The antibody Fv covered a surface of ClpS, the ATP-dependent Clp protease adapter protein from Actinomycetota, where helices bearing aromatic and aliphatic side chains met loops of mixed acidic and nonpolar character. All structures and effects described here were computed, and none came from a binding measurement.

ClpS sequence: MLERKTDEAIDKPWVTVVWDDPVNLMSYVTFVLRKLFGYSTDKAKELMMQVHTEGKAVVSTGDRDKVEGDVRKLHAAGLWATMQRDS

Starting Fv: VH: EVQLVESGGGLVQPGGSLRLSCAASGYTISDRPMHWVRQAPGKGLEWVGMIVPLVDFTRFNPNFKDRFTISADTSKNTAYLQMNSLRAEDTAVYYCATSDVFTKSLDYWGQGTLVTVSS VL: DIQMTQSPSSLSASVGDRVTITCKSSQSLINKRNGKLAFAWYQQKPGKAPKLLIYWASRLQSGVPSRFSGSGSGTDFTLTISSLQPEDFATYYCQQSYLMRYTFGQGTKVEIK

In silico complex, binder last:
């Protein structure tokens, strides 16, 4: 008999959002996204341009603990970042 | 509580080298940017540069380009300022400071270490 | 590179006086996305490290007396001490942090008569 406690299994995924901050260099944002998340240069530039032109970009997804950690790393790198539920 | 303690200052001849240390306690240096700021006797504050230890990124005041380097050793919770080809005008008190990640302001400072470059 | 010019370079005032120090940046320091200014004021007493007074041009750092206030409009910034106290004898520095470059003003020395 299997009893599943699945509160985490019904949680909606979380997302990490990086916000535009004109006080940071665009090339620095690209560098941080590559270093923290392992994006290719082309993908990191795409996300950076989305931040610059649209004001924000989703840079990671995952459970609450993962996304909390990602936000802390972005803050430690001096970027504006938040977390929210995906929906 | 956050504390920063500079060390390694002293008397050095022109052309010499010196490495300053900034030992941090009360927080982990990979959590915040670290800065070096200097002040020559009777003069104002001058930003030397910064490191973001988490991603090993440095940025310098152009006046110090090619002579100074900034590094961090996260296992020792310590940042470093390596100064080469020192000149008399490098005589100053050298401070380390952290910046707040949201405000970008230098909210915690060490008490400084004196570097004297004497010909 | 952003230049920061403080005025005056020094001043003398009596206890109880209202003191105003100005700082001008060579370009706007406003973050147009959130309205915050990349600008701070520091106090430094002789033989001591600088102490953060005000961040975002107008917000008091914790533990700073309410007689200190700041304002700014992108390029022009003021620090006001509403009623000068003997412990306010110090040098005051403005500082910008725009585009990951930090620049201090040359300082304003405040002397108590």
């Amino acid at each position: 008999m299997l009893e599943r406690k699945t509160d985490e299994a019904i949680d909606k995924p979380w997302v990490t959002v990086v916000w535009d901050d004109p006080v940071n260099l665009m090339s620095y944002v690209t560098f941080v996204l590559r270093k923290l998340f392992g994006y290719s240069t082309d993908k990191a530039k795409e996300l950076m341009m989305q931040v610059h032109t649209e004001g924000k970009a989703v840079v990671s997804t995952g459970d609450r603990d993962k996304v909390e950690g990602d936000v802390r790393k972005l803050h430690a790198a001096g970027l504006w970042a938040t977390m929210q539920r995906d929906s | 509580e956050v504390q920063l303690v500079e060390s390694g200052g002293g008397l050095v001849q022109p052309g010499g080298s010196l490495r300053l240390s900034c030992a941090a306690s009360g927080y982990t240096i990979s959590d915040r940017p670290m800065h070096w700021v200097r002040q020559a006797p009777g003069k104002g504050l001058e930003w030397v540069g910064m490191i973001v230890p988490l991603v090993d990124f440095t940025r310098f005041n152009p006046n110090f380009k090619d002579r100074f380097t900034i590094s961090a050793d996260t296992s020792k919770n310590t940042a470093y300022l390596q100064m080469n080809s020192l000149r008399a005008e490098d005589t100053a008190v050298y401070y380390c400071a952290t910046s707040d990640v949201f405000t970008k302001s230098l909210d915690y400072w060490g008490q400084g270490t004196l570097v004297t470059v004497s010909s | 590179d952003i230049q920061m010019t403080q005025s005056p370079s020094s001043l003398s005032a009596s206890v109880g006086d209202r003191v105003t120090i100005t700082c001008k940046s060579s370009q706007s320091l406003i973050n147009k996305r959130n309205g915050k200014l990349a600008f701070a004021w520091y106090q430094q007493k002789p033989g001591k490290a600088p102490k953060l007074l005000i961040y975002w041009a107008s917000r008091l750092q914790s533990g700073v007396p309410s007689r200190f206030s700041g304002s700014g409009s992108g390029t022009d910034f003021t620090l006001t001490i509403s009623s000068l106290q003997p412990e306010d004898f110090a040098t005051y520095y403005c500082q910008q942090s725009y585009l990951m470059r930090y620049t201090f003003g040359q300082g304003t020395k405040v002397e108590i008569k």

Each chain was numbered sequentially; residues marked VH or VL belonged to the antibody, and unmarked ones to ClpS. Each mutant was compared with the baseline, the best design up to that point.

## Mutant 1: CDR-L1 and CDR-L3

VL R33S removed an arginine lying against D20 and G55, and VL Y98W enlarged the ring on P22 and V23. VL L99S replaced a leucine that touched L25 and shared a backbone hydrogen bond with V23. The modelled interaction became weaker. VL S33 met W80 and VL W98 kept the tyrosine's partners, but VL S99 and VL M100 both lost their backbone bonds to V23, suggesting that CDR-L3 had loosened.

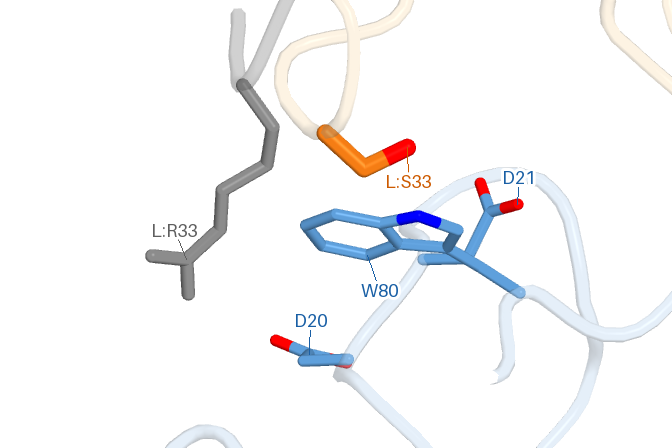
VL R33S near D20, D21 and W80, with the earlier binder overlaid on the new pose (old side chain gray, new orange, ClpS blue). Dashes in these pictures mark polar contacts in a single prediction; a bond that most other predictions lack is treated as absent in the text.

## Mutant 2: Two leucines

VH V55L lengthened a valine set against F31, K35 and L36, while VH F57L removed a ring resting on Y28 and F31. The modelled interaction was much weaker, and the Fv could not be placed reliably. Both sites remained hydrophobic, so shape probably mattered on this helix.

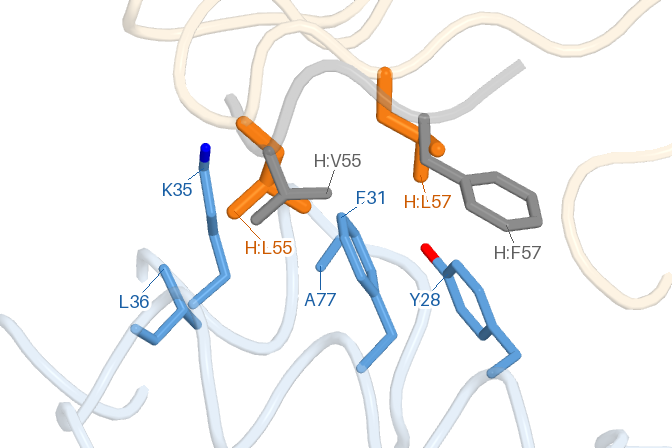
VH V55L and VH F57L beside Y28, F31, K35 and L36.

## Mutant 3: Both CDR3 loops

VH F102P took a ring away from H75 and W80, and VH K104L replaced a lysine that touched V23 and hydrogen-bonded to the G78 backbone. Together with VL L99S, beside L25, they greatly weakened the modelled interaction. No dependable pose emerged, although leucine's side chain could not have supplied the lysine's hydrogen bond, and proline may have distorted the loop.

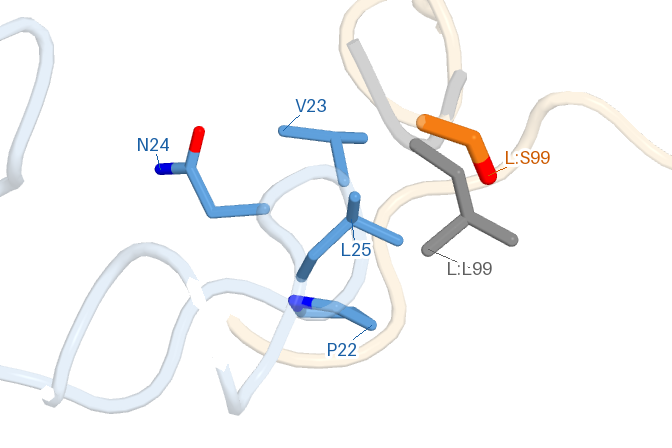
VL L99S alongside P22, V23, N24 and L25.

## Mutant 4: CDR-H2 and CDR-L3

VH V55A shortened the valine on F31, K35 and L36, VL Y98H changed the ring on P22 and V23, and VL L99F enlarged the leucine on L25. A far weaker modelled interaction followed, with uncertain geometry. Alanine and histidine offered less nonpolar surface, one possible cause.

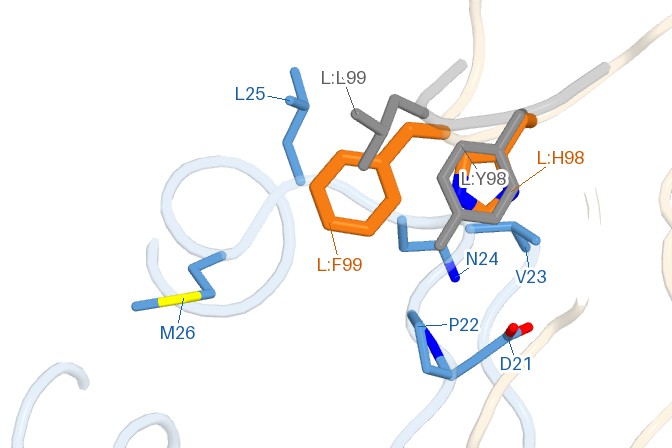
VL L99F and VL Y98H near P22, V23 and L25, overlaid on the baseline pose.

## Mutant 5: Three charged residues

VH D31K reversed a charge at the edge of A76, while VH R59V and VL R33L removed arginines, the first from L25 and the second from D20 and G55. The modelled interaction weakened, and the binding mode was unresolved. Losing positive charge near acidic D20 may have contributed.

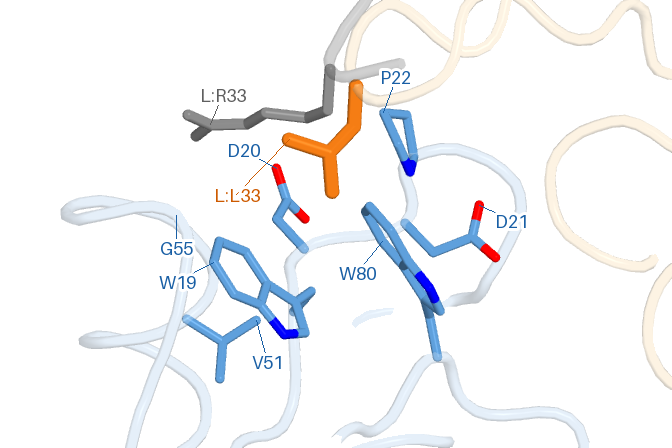
VL R33L near D20, D21 and G55.

## Mutant 6: Smaller CDR3 side chains

VH F102L replaced the ring on H75 and W80, and VL L99S again removed the leucine beside V23 and L25. The pair made the modelled interaction much weaker. No trustworthy structure was obtained, but leucine plausibly matched the two flat ClpS rings less well than phenylalanine had.

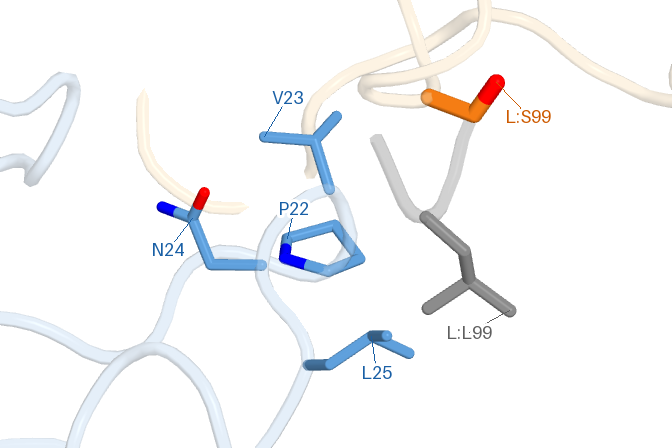
VL L99S next to V23 and L25.

## Mutant 7: Bulkier VH side chains

VH V52L extended the valine on A77, and VH K104Y exchanged the lysine at V23 and G78 for a ring. The modelled interaction grew far weaker, leaving the pose in doubt. Crowding near A77 or loss of the flexible, charged hydrogen-bond donor could have been responsible.

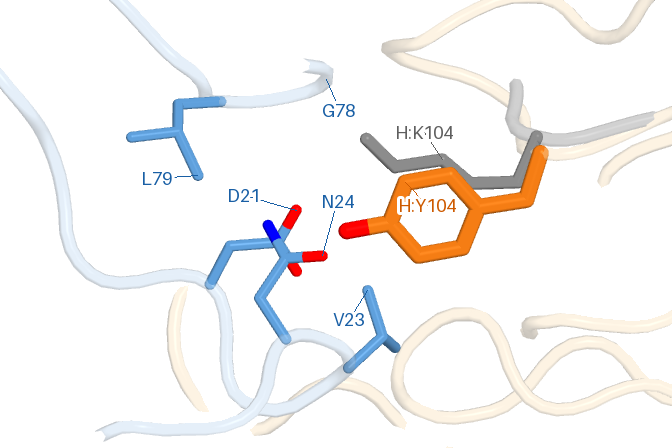
VH K104Y near D21, V23 and G78, overlaid on the baseline pose.

## Mutant 8: Serine, arginine and glycine

VH D31S neutralized a residue grazing A76, VH K104R altered the cation at V23 and G78, and VL L99G removed the side chain on L25. The modelled interaction became stronger, and all three edits entered the baseline.

VH R104 kept the lysine's contacts and added a salt bridge to D21, probably because its longer, forked side chain could serve two polar partners. VH S31 still only grazed A76. VL G99 gave up L25 but retained its backbone bond to V23, although VL M100 lost its own. The salt bridge was the likeliest source of the gain, though it was not tested alone.

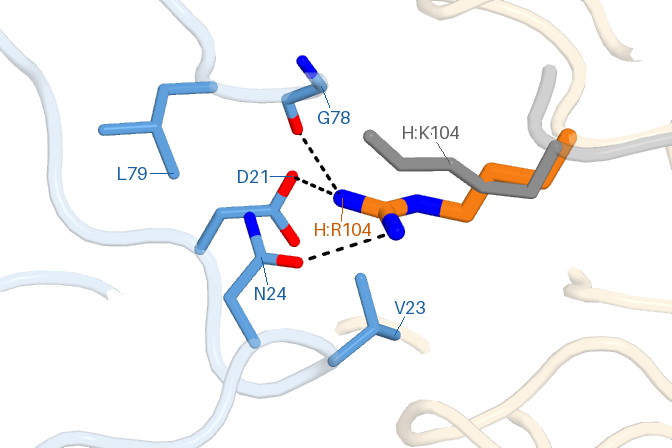
VH K104R with D21, V23 and G78.

## Mutant 9: CDR-H1 and CDR-H2

VH S31D and VH P33F changed two residues that brushed A76, and VH V55Y replaced the valine against F31, K35 and L36. The modelled interaction weakened sharply, with no well-defined complex. Since the starting design had accommodated the aspartate, the two bulky rings were the more plausible cause.

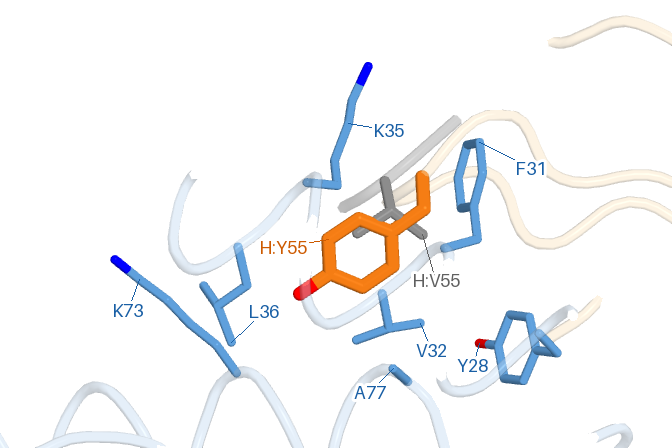
VH V55Y facing F31, K35 and L36.

## Mutant 10: Both CDR1 loops

VH S30R and VH S31I enlarged two serines at the margin of A76, while VL R33D reversed the charge lying on D20. The result was a much weaker modelled interaction and an unreliable pose. Repulsion between the new aspartate and D20 was a reasonable, though unproven, explanation.

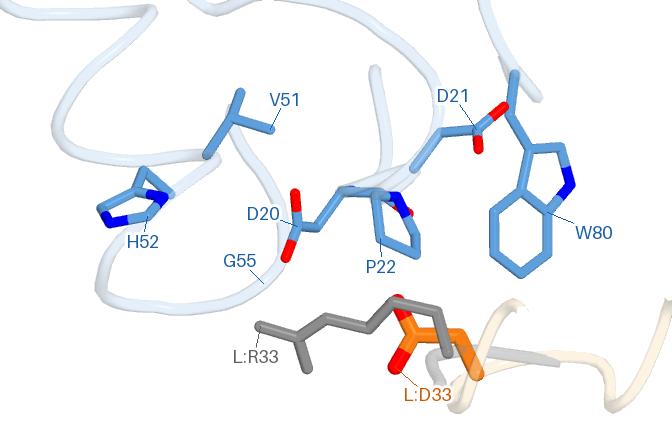
VL R33D near D20, D21, H52 and G55.

## Mutant 11: Glutamate and isoleucine

VH S31E put an acid where serine had skimmed A76, and VH V52I added one carbon to the valine on A77. The modelled interaction was far weaker. VH E31 remained peripheral, and VH I52 reached Y28 as well as A77. Across the interface, VL R33 gained W80, but VL G99 lost its backbone bond to V23. The added bulk may have shifted the Fv at that bond's expense.

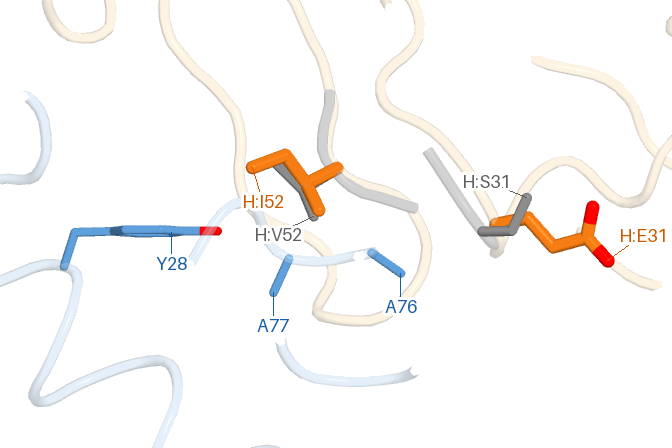
VH V52I and VH S31E with Y28, A76 and A77.

## Mutant 12: Along the helices

VH S30G trimmed a serine just reaching A76, VH L54K replaced the leucine on L36 and K73, and VH V55I enlarged the valine on F31, K35 and L36. These edits greatly weakened the modelled interaction, and contacts could not be assigned. The new lysine may have been repelled by K73 while covering L36 poorly.

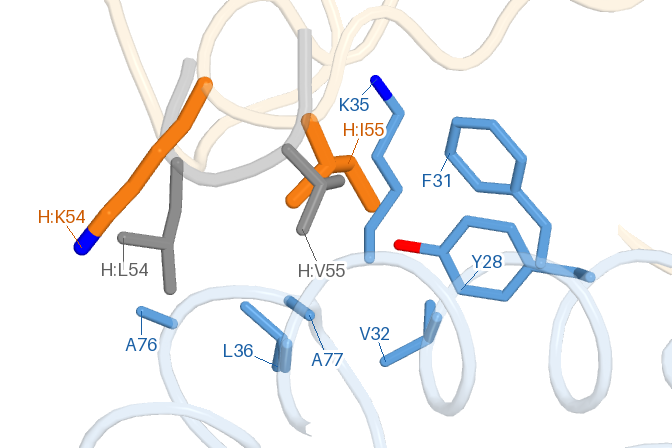
VH V55I and VH L54K beside F31, K35 and L36.

## Mutant 13: Valine and phenylalanine

VH S31V changed the serine bordering A76, and VH V52F substituted a ring for the valine on A77. The modelled interaction became much weaker, with no settled orientation. Leucine, isoleucine and phenylalanine at VH 52 had all accompanied large losses, suggesting limited room, although each came with another edit.

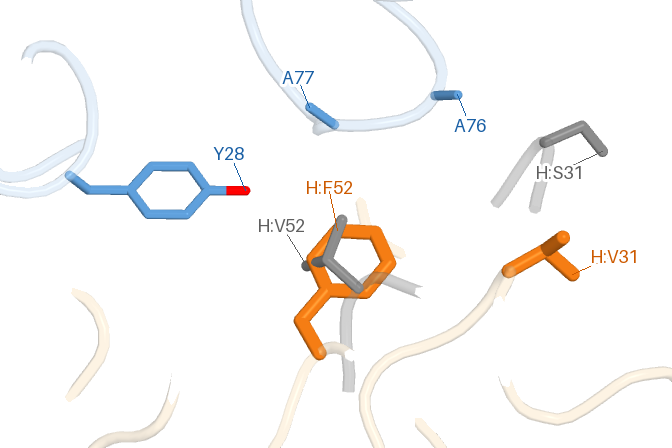
VH V52F and VH S31V near Y28, A76 and A77.

## Mutant 14: A hydroxyl and a methyl

VH F102Y added a hydroxyl to the ring on H75 and W80, while VL A38G removed a methyl group with no consistent ClpS contact. The modelled interaction grew much stronger, and both edits were carried forward.

VH Y102 stayed on W80 but left H75, and VL G38 lightly touched V23. Nearby, VH V101 gained W80, and VL M100 met N24 and recovered its backbone bond to V23, whereas VL N31 lost its hydrogen bond to D21. Either edit may have let the neighbouring loops settle more closely; their own contacts did not explain so large a gain.

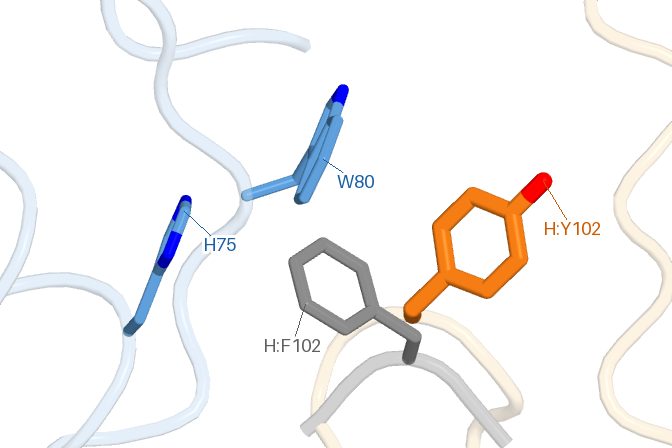
VH F102Y with H75 and W80.

## Mutant 15: The interface rim

VH S30A and VL K36R altered residues in marginal contact with A76 and W80, respectively. The modelled interaction turned far weaker. VH A30 still brushed A76, and VL R36 found no stable partner. VL N31 regained its bond to D21, but VH V101 lost L79 and W80, and VL G99 lost its backbone bond to V23. Those losses probably mattered, though how such conservative edits produced them was unclear.

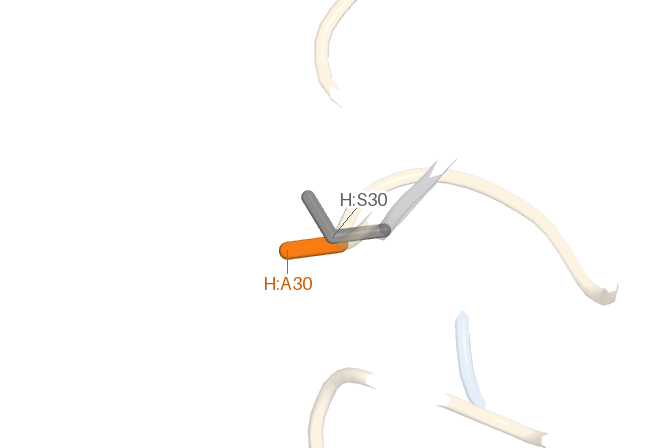
VH S30A, with no ClpS residue near enough to be drawn.

## Mutant 16: CDR-H3 and two VL loops

VH S99F enlarged a serine lacking any lasting contact, and VL I30V shortened an isoleucine on P22. VL G99R gave a side chain to the glycine whose backbone bonded to V23. The modelled interaction strengthened, and this mutant became the baseline.

VL R99 formed backbone bonds with both P22 and V23 and lay against L25, perhaps using its aliphatic stem. VH F99 only grazed V23, VL V30 scarcely reached P22, and VL Y98 lost V23. The extended backbone pairing seemed the best explanation, but the three edits were not separated.

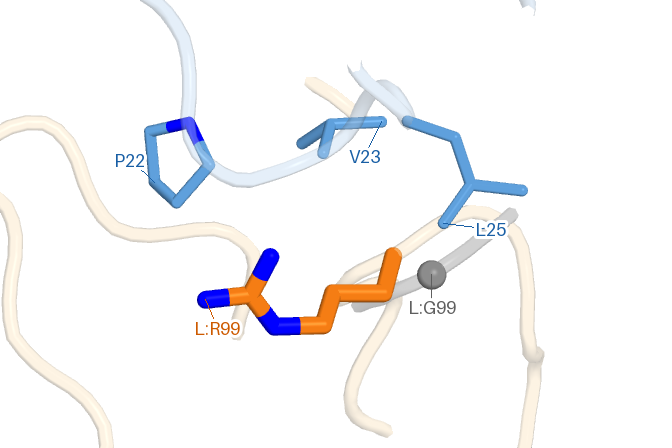
VL G99R alongside P22, V23 and L25.

## What the predictions favoured

Mutant 16 was the best design overall, with a modelled interaction far stronger than at the start. It carried VH D31S, VH S99F, VH F102Y and VH K104R, together with VL I30V, VL A38G and VL L99R.

Final Fv: VH: EVQLVESGGGLVQPGGSLRLSCAASGYTISSRPMHWVRQAPGKGLEWVGMIVPLVDFTRFNPNFKDRFTISADTSKNTAYLQMNSLRAEDTAVYYCATFDVYTRSLDYWGQGTLVTVSS VL: DIQMTQSPSSLSASVGDRVTITCKSSQSLVNKRNGKLGFAWYQQKPGKAPKLLIYWASRLQSGVPSRFSGSGSGTDFTLTISSLQPEDFATYYCQQSYRMRYTFGQGTKVEIK

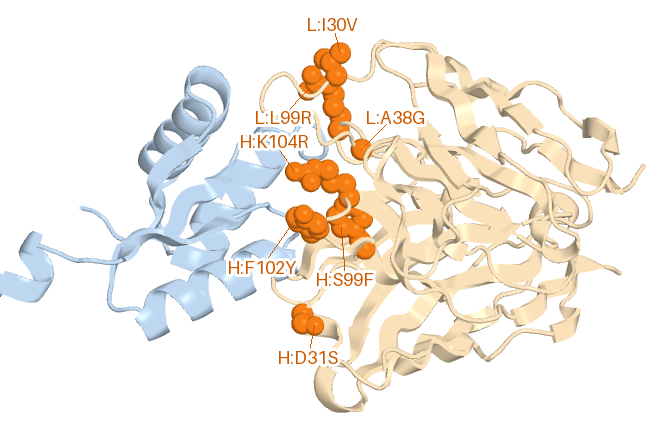
The final complex, with ClpS pale blue, the Fv pale orange and side chains differing from the start as orange spheres.

On the ClpS helices, the predictions favoured closely fitted nonpolar side chains: valines at VH 52 and VH 55, leucine at VH 54 and phenylalanine at VH 57. Around W80 they favoured VH V101 and an aromatic residue at VH 102, preferably tyrosine. The acidic loop suited arginines, with VH R104 and VL R33 forming salt bridges to D21 and D20 in the final model. The stretch from P22 to L25 was held by the VL Y98 ring and by backbone bonds and packing from VL R99 and VL M100.

Weaker modelled interactions accompanied added bulk at VH 52, resizing at VH 55, charge at VH 54, loss of the rings at VH 57 or VH 102, and removal of either salt-bridging position's positive charge. Losing the backbone bond between VL 99 and V23 was another recurring warning. Because edits always came in groups, these preferences remained inferences about individual positions.